Biochemist: The target is the Phage-Barnase-EndoU-ColicinE5/D-RelE like nuclease 3 domain-containing protein from Candidatus Buchananbacteria: MSDEPSEHRLDFLVQNEGIAKGWKVILTNQCLQYHINKYGKNRPELLNNNFIDKDIQEAIENPDYVYPSIKKVFGRIKKRKTIVFYKEKVNRTFILNGKEMKYFVKIVIRRKRGKILDIVTALITPNINEGKLCQPLTKI

The starting nanobody, numbered sequentially, is: EVQLVESGGGLVQAGGSLRLSCVASGITVEESALAWYRQPPGNERDWVATIYENMLIFADSVKGRFTVSRDNAKNTLYLQMNSLEPEDTATYYCWDHGNNIWGQGTLVTVSS

Co-folded model of the target and the binder:
């Protein structure tokens, strides 16, 4: 079971209004192994049990911001096929280089098939970089 | 060969303070990703705090009440717990992420 890369570990539901409301978001063992846990040896924030079990769930089910995934390519903005969910953990204390930082849980999600989405990656970040380039989505 | 030994647990009244120690051998606390976890009676282990290099992260439940520090000369990690509440009652563990090694734990009991 845990050695099946395509088997999902956890399921979540999109709560945001829009076409995707009620769609399933899956966290696969492959994503956990290759994107979340593989980098977690030197990223201890990614290995605490609050992140996997609680923070990801909250970020998907009750996000503060949702953005299209975008990047600059040769000075132009290019939209990607993924959607990015952000949840700020206002009660989480995050100190980096002696400075208190905002703690955002960032979840990158793509449509897999039908009404199923999967998590491409999840991480903690002090910044919402998509907000520098575009407005958040109000419906999914 | 990696060992973590916690100490400093005990019985304390609500509102009190307690400092836990985690003495390490086989690793250096300065260079290691280390965390404090706690296990309330009859419950699963819960993450409390992480320290790695210049990064400190604390769980929501301990915001503003707990601090973490290192004494590199003694190769020791500390958890300073202030404004203790009965819900903080648990066995506290030090954890080394890199080797996946736990200490034996030290019991903290907070009476109301």
């Amino acid at each position: 079971m845990s050695d099946e890369p395509s088997e999902h570990r956890l399921d979540f539901l999109v709560q945001n209004e829009g076409i995707a409301k009620g769609w399933k978001v899956i966290l696969t063992n492959q994503c956990l192994q290759y994107h979340i846990n593989k980098y977690g040896k030197n990223r201890p924030e990614l290995l605490n049990n609050n992140f996997i079990d609680k923070d990801i769930q909250e970020a998907i089910e009750n996000p503060d911001y949702v953005y299209p995934s975008i990047k600059k390519v040769f000075g132009r903005i290019k939209k990607r096929k993924t959607i990015v969910f952000y949840k700020e953990k206002v009660n989480r204390t995050f100190i980096l280089n002696g400075k208190e930082m905002k703690y955002f849980v960032k979840i990158v999600i793509r449509r897999k098939r039908g009404k199923i989405l999967d998590i491409v990656t999840a991480l903690i970040t002090p910044n919402i970089n998509e907000g520098k380039l575009c407005q958040p989505l109000t419906k999914i | 060969e990696v060992q973590l030994v916690e100490s400093g647990g005990g019985l304390v009244q609500a509102g009190g303070s307690l400092r836990l120690s985690c003495v390490a051998s086989g690793i250096t606390v300065e260079e290691s990703a280390l965390a404090w976890y706690r296990q309330p009676p009859g419950n699963e282990r819960d993450w409390v705090a992480t320290i790695y290099e210049n990064m400190l992260i604390f769980a929501d439940s301990v915001k503003g009440r707990f601090t973490v520090s290192r004494d590199n000369a003694k190769n020791t990690l500390y958890l300073q717990m202030n404004s203790l509440e009965p819900e903080d009652t648990a066995t506290y563990y030090c954890w080394d992420h890199g080797n996946n090694i736990w200490g034996q734990g030290t019991l903290v009991t907070v009476s109301s």

Structural biologist: Every structure and binding outcome we discuss is a computational prediction, not a measurement.

Biochemist: The first step makes A33P and G98D in the binder. Ala33 rests against target Pro44, and Gly98 grazes target Lys41. Does predicted binding rise?

Structural biologist: No, it falls sharply. No reliable complex emerges, and neither substitution can be blamed alone.

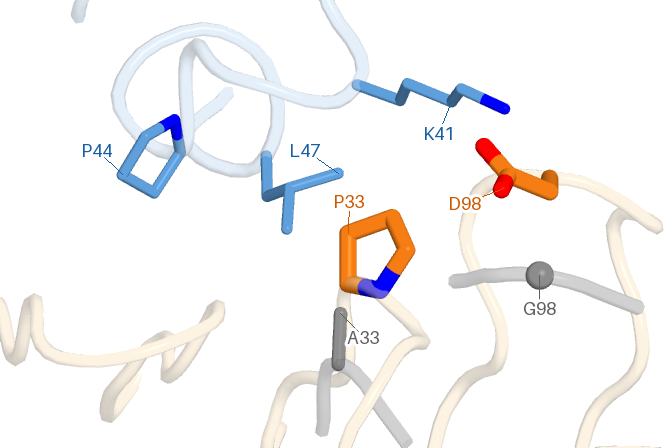
A33P and G98D near target Lys41, Pro44 and Leu47, with old side chains gray, new ones orange and target residues blue. Only one of the repeated predictions is pictured each time, with dashes for its possible hydrogen bonds; only those that persist from model to model count as bonds in the text.

Biochemist: Binder Ile57 contacts target Glu45, Arg92, Phe94 and Tyr103. Is I57R expected to hold on as well?

Structural biologist: No, far less well, and its placement becomes uncertain. A long, charged side chain probably suits this partly aromatic patch poorly.

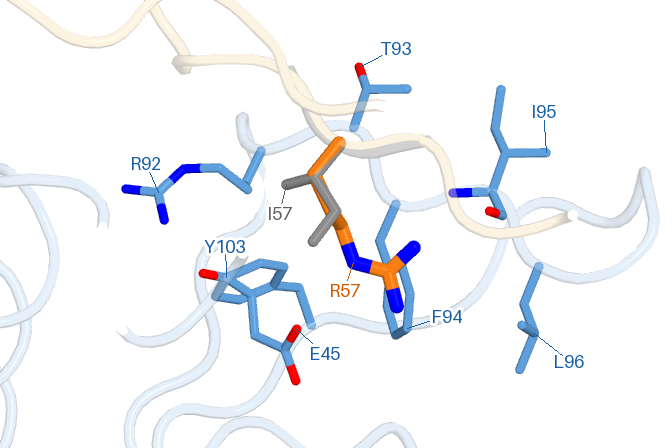
I57R overlaid on the earlier pose, near target Glu45, Phe94 and Tyr103.

Biochemist: Y52W changes a contact with target Pro44, and L56I a residue that packs and pairs backbones with target Ile95. Which way does predicted affinity shift?

Structural biologist: Steeply downward, with no dependable binding geometry. Tryptophan's bulk or isoleucine's branching near the backbone could be responsible.

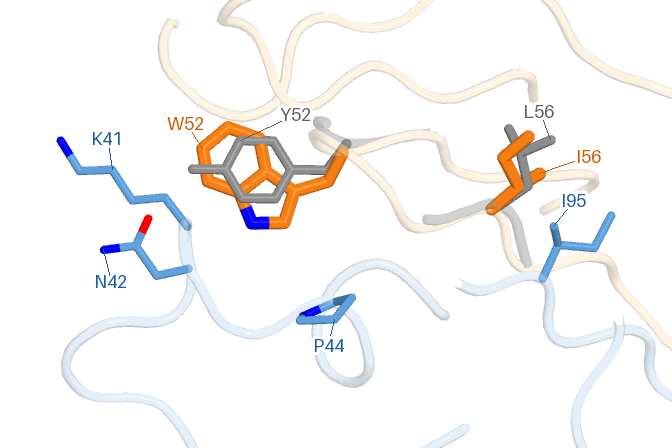
Y52W and L56I near target Pro44 and Ile95.

Biochemist: L56F alters that Ile95 neighbor, while I57L alters the residue against target Glu45, Arg92, Phe94 and Tyr103. Is this a poorer predicted binder?

Structural biologist: No, a better one, and it becomes the incumbent. Binder Phe56 keeps the same contacts, Leu57 concentrates on the target's two aromatic rings, and binder Ala33 and Ala35 gain target Leu47. Leucine's shape may let the interface settle differently, though the substitutions come together.

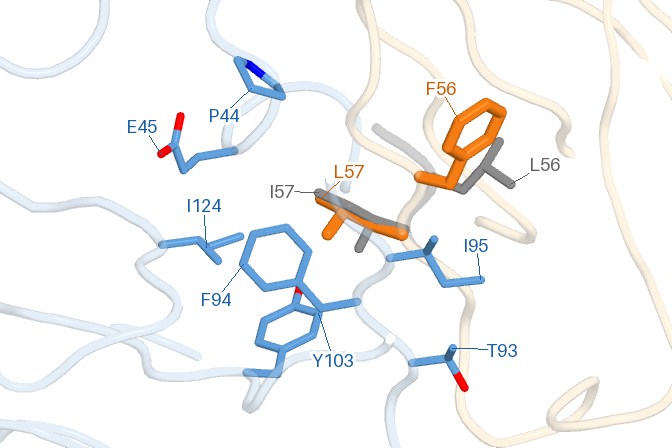
L56F and I57L near target Phe94, Ile95 and Tyr103.

Biochemist: Binder Ala33 now touches target Asn42 and Leu47, with Leu57 against target Phe94 and Tyr103. Does modelled binding rise after A33T and L57I?

Structural biologist: No, it drops heavily, leaving no convincing pose. Isoleucine allows one in the starting design, so I suspect crowding by threonine contributes.

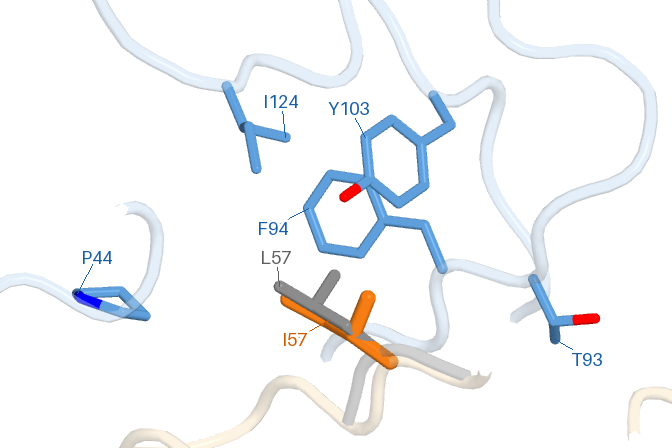
L57I overlaid on the earlier pose, near target Phe94 and Tyr103.

Biochemist: Binder Met55 lies against target Pro44 and Phe94. Does M55L hold on as well in the prediction?

Structural biologist: No, less well. Leucine keeps both contacts and adds target Leu96, but binder Ala33 and Tyr52 lose packing on target Asn42 and Pro44, respectively. Flexible methionine may accommodate its neighbors better.

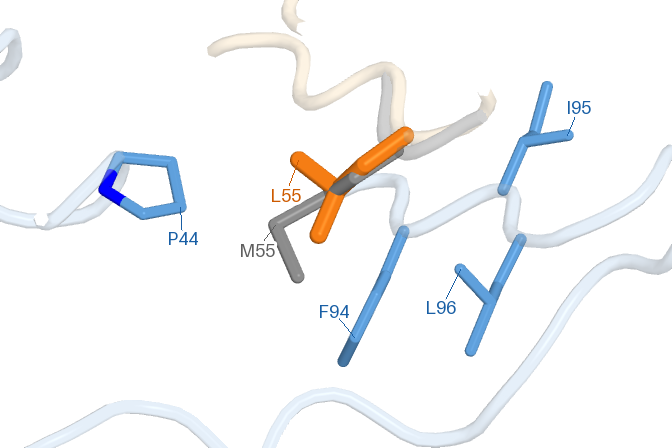
M55L near target Pro44, Phe94 and Leu96.

Biochemist: L57M changes the contact with target Phe94 and Tyr103, and H97N a CDR3 contact with target Leu47. Where does computed affinity go?

Structural biologist: Far downward. Yet binder Met57 adds target Pro44 and Ile124, and Asn97 still touches target Leu47. The contacts don't explain this loss.

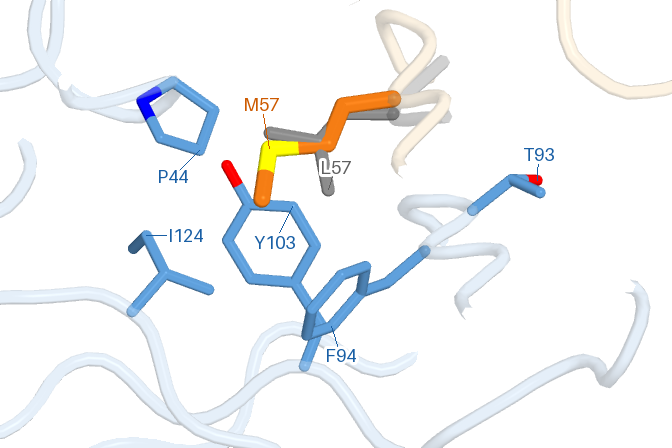
L57M near target Pro44, Phe94, Tyr103 and Ile124.

Biochemist: Binder Tyr52 sits against target Asn42 and Pro44. Is Y52Q predicted to bind more poorly than the incumbent?

Structural biologist: No, better, so it carries forward. Glutamine retains target Pro44, while binder Leu57 gains target Ile124. Removing the bulky ring may let CDR2 seat more snugly.

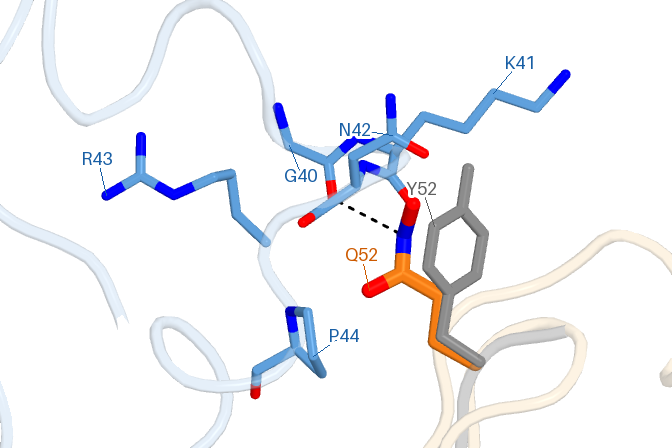
Y52Q beside target Gly40 through Pro44.

Biochemist: Q52E puts a charge on that contact with target Pro44. Does expected binding rise?

Structural biologist: No, it falls greatly, and no trustworthy arrangement appears. The shape hardly changes, so the likely cost is desolvating a charge or losing the amide's hydrogen-bond donor.

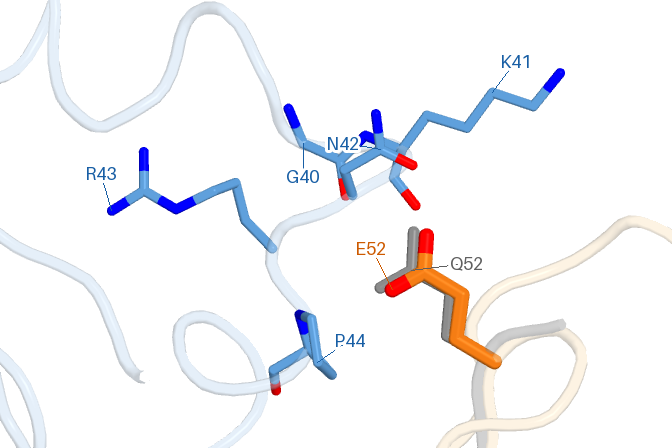
Q52E overlaid on the earlier pose, beside target Gly40 through Pro44.

Biochemist: Binder Asn54 packs against target Asn97, hydrogen-bonding through both backbone and side chain. Should N54P hold on as well?

Structural biologist: No, its predicted hold is much weaker. Proline keeps a backbone bond and touches target Leu96 and Asn97, but loses the side-chain bond. That loss, or proline's rigidity, probably matters.

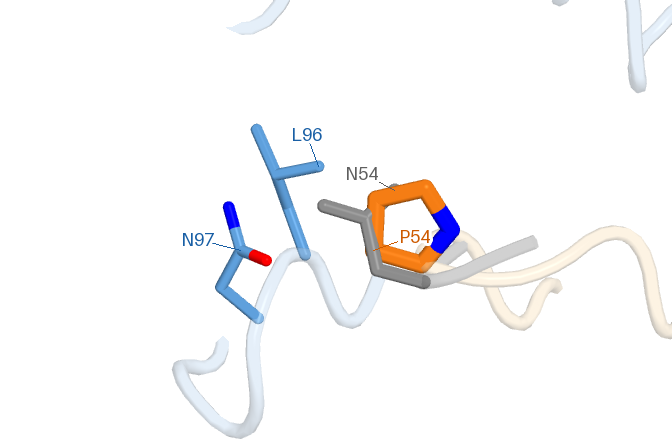
N54P near target Leu96 and Asn97.

Biochemist: Binder Gln52 touches target Pro44, and Leu57 touches target Pro44, Phe94, Tyr103 and Ile124. Predict how Q52L with L57Y shifts affinity.

Structural biologist: It likely drops a long way, and the complex is poorly defined. Tyrosine may be too large, or glutamine's polarity may be missed.

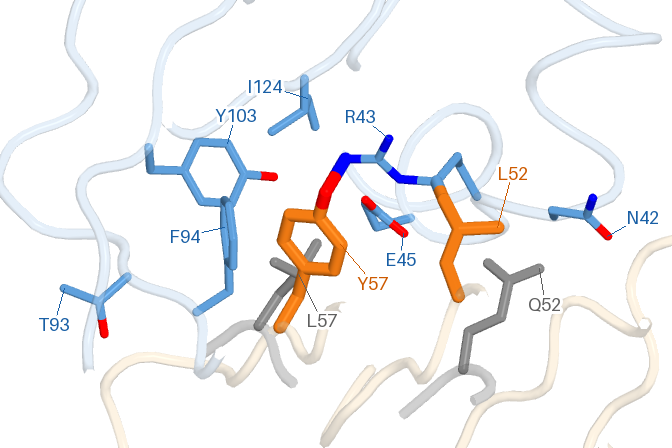
Q52L and L57Y near target Asn42, Phe94, Tyr103 and Ile124.

Biochemist: The next step pairs L57Y, at that same patch, with H97V, at the contact with target Leu47. Is it a poorer predicted binder?

Structural biologist: Yes, much poorer, again without a credible pose. The shared tyrosine is the natural suspect, although neither step isolates it.

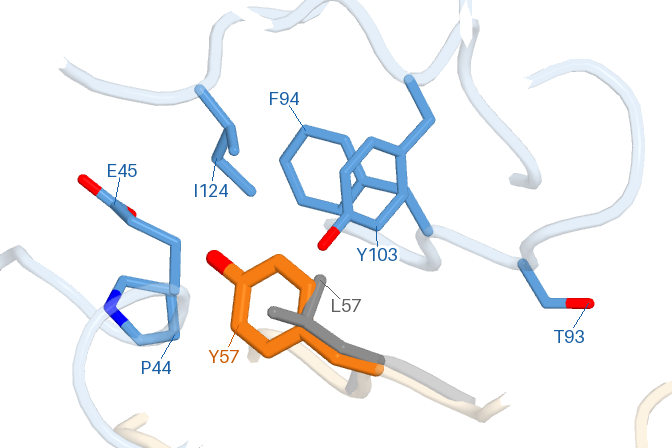
L57Y overlaid on the earlier pose, near target Phe94, Tyr103 and Ile124.

Biochemist: Binder Ala33 now contacts just target Leu47. Does computed binding rise after A33L?

Structural biologist: No, it falls steeply. Leucine adds target Lys41 and Pro44, but binder Tyr37 loses its packing and hydrogen bond with target Asn49. The larger side chain may prop the interface open.

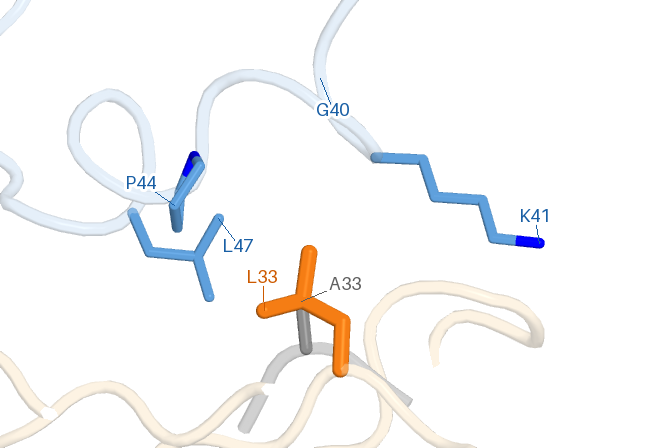
A33L near target Lys41, Pro44 and Leu47.

Biochemist: Binder Phe58 packs and pairs backbones with target Thr93, while binder Ala59 has no consistent partner. With F58T and A59N, is the predicted hold as good?

Structural biologist: Yes, and even better, so both join the incumbent. Threonine keeps the pairing and adds hydrogen bonds to target Thr93. Asparagine bonds to target Arg92, which also gains packing from binder Trp47 and a salt bridge with binder Asp60. This edge seems to suit polar partners, though neither substitution earns sole credit.

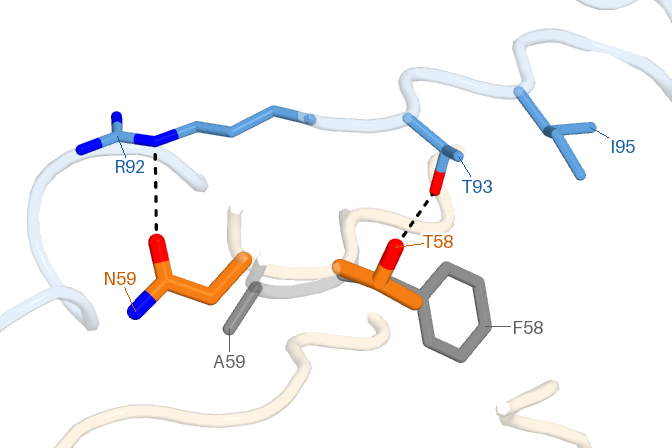
F58T and A59N near target Arg92, Thr93 and Ile95.

Biochemist: T58Y replaces that threonine bonded to target Thr93. Which direction does modelled affinity take?

Structural biologist: Sharply downward. Tyrosine packs there and keeps the backbone pairing, but the extra hydrogen bonds vanish, including binder Asn59's to target Arg92. The ring probably disrupts the polar network.

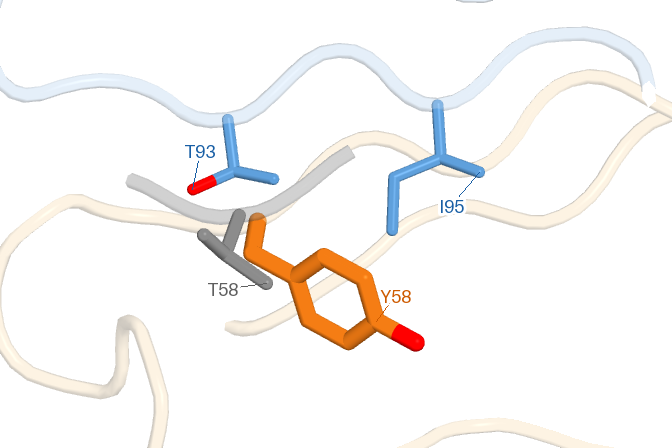
T58Y near target Thr93 and Ile95.

Biochemist: L57F changes the residue against target Pro44, Phe94, Tyr103 and Ile124, and W95I one against target Leu47. Is this predicted to be a poorer binder?

Structural biologist: Yes, by a wide margin, with no clear docking position. Phenylalanine may overfill one site, or isoleucine underfill the other.

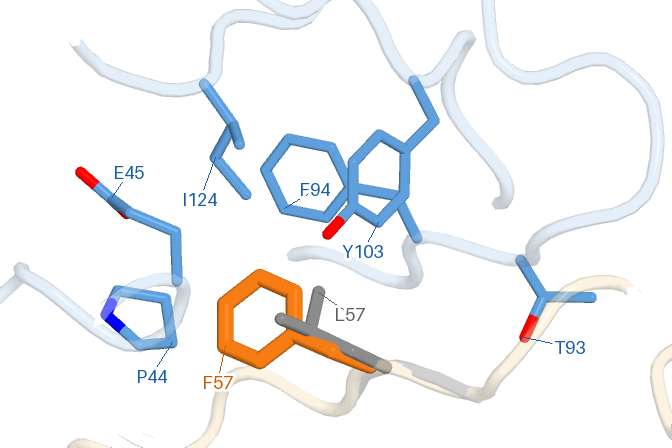
L57F overlaid on the earlier pose, near target Phe94, Tyr103 and Ile124.

Biochemist: Binder Phe56 now only pairs backbones with target Ile95. Does predicted binding rise after F56L?

Structural biologist: No, it stays about flat, and the incumbent stands. Leucine keeps the pairing and restores packing on target Ile95. The backbone seems to matter most here, hinting that I57L drives the earlier paired gain.

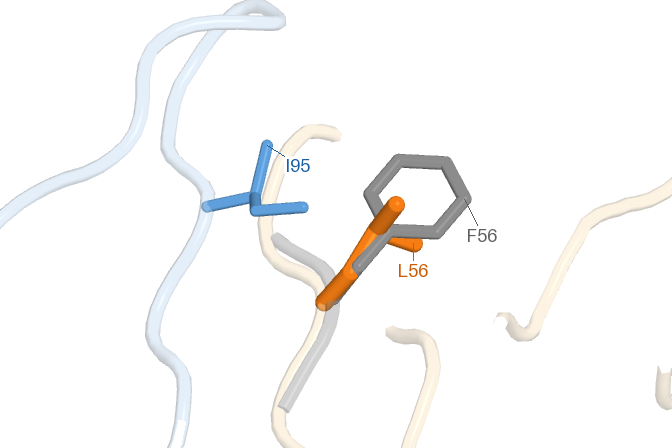
F56L beside target Ile95.

Biochemist: Which design is best overall?

Structural biologist: The one carrying Y52Q, L56F, I57L, F58T and A59N, predicted to bind far better than the start, with a confidently modelled interface: EVQLVESGGGLVQAGGSLRLSCVASGITVEESALAWYRQPPGNERDWVATIQENMFLTNDSVKGRFTVSRDNAKNTLYLQMNSLEPEDTATYYCWDHGNNIWGQGTLVTVSS

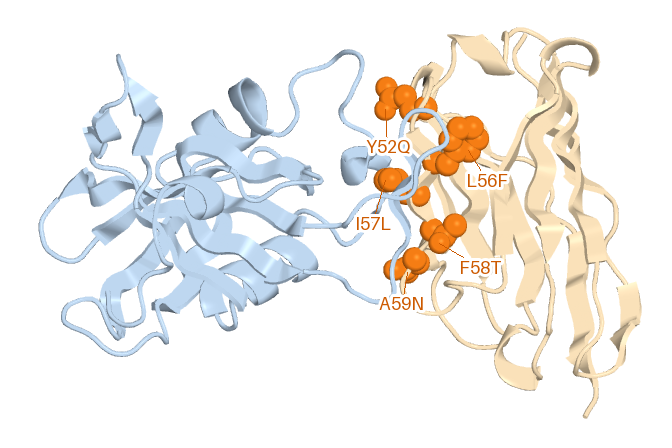
The final complex, target pale blue and binder pale orange, with side chains that differ from the start as orange spheres.

Biochemist: What does this target want from a binder?

Structural biologist: The predictions favor a CDR2 whose backbone at positions 54, 56 and 58 pairs with target Asn97, Ile95 and Thr93. Binder Leu57 fits against target Pro44, Phe94, Tyr103 and Ile124, with flexible binder Met55 alongside. Small Ala33 and Ala35 on the binder join its Trp95 and His97 around target Leu47.

They also favor neutral Gln52 and hydrogen-bonding Asn54 on the binder, with its polar Thr58, Asn59 and Asp60 facing target Thr93, Arg92 and Lys89. Binder position 56 accepts phenylalanine or leucine.

In the binder, they argue against glutamate at 52, proline at 54, leucine at 33 or 55, arginine at 57 and tyrosine at 58. Aromatics at 57 look unfavorable too, though only paired substitutions support that. Extra contacts alone are a poor guide, since a side chain can gain them while its neighbors lose theirs.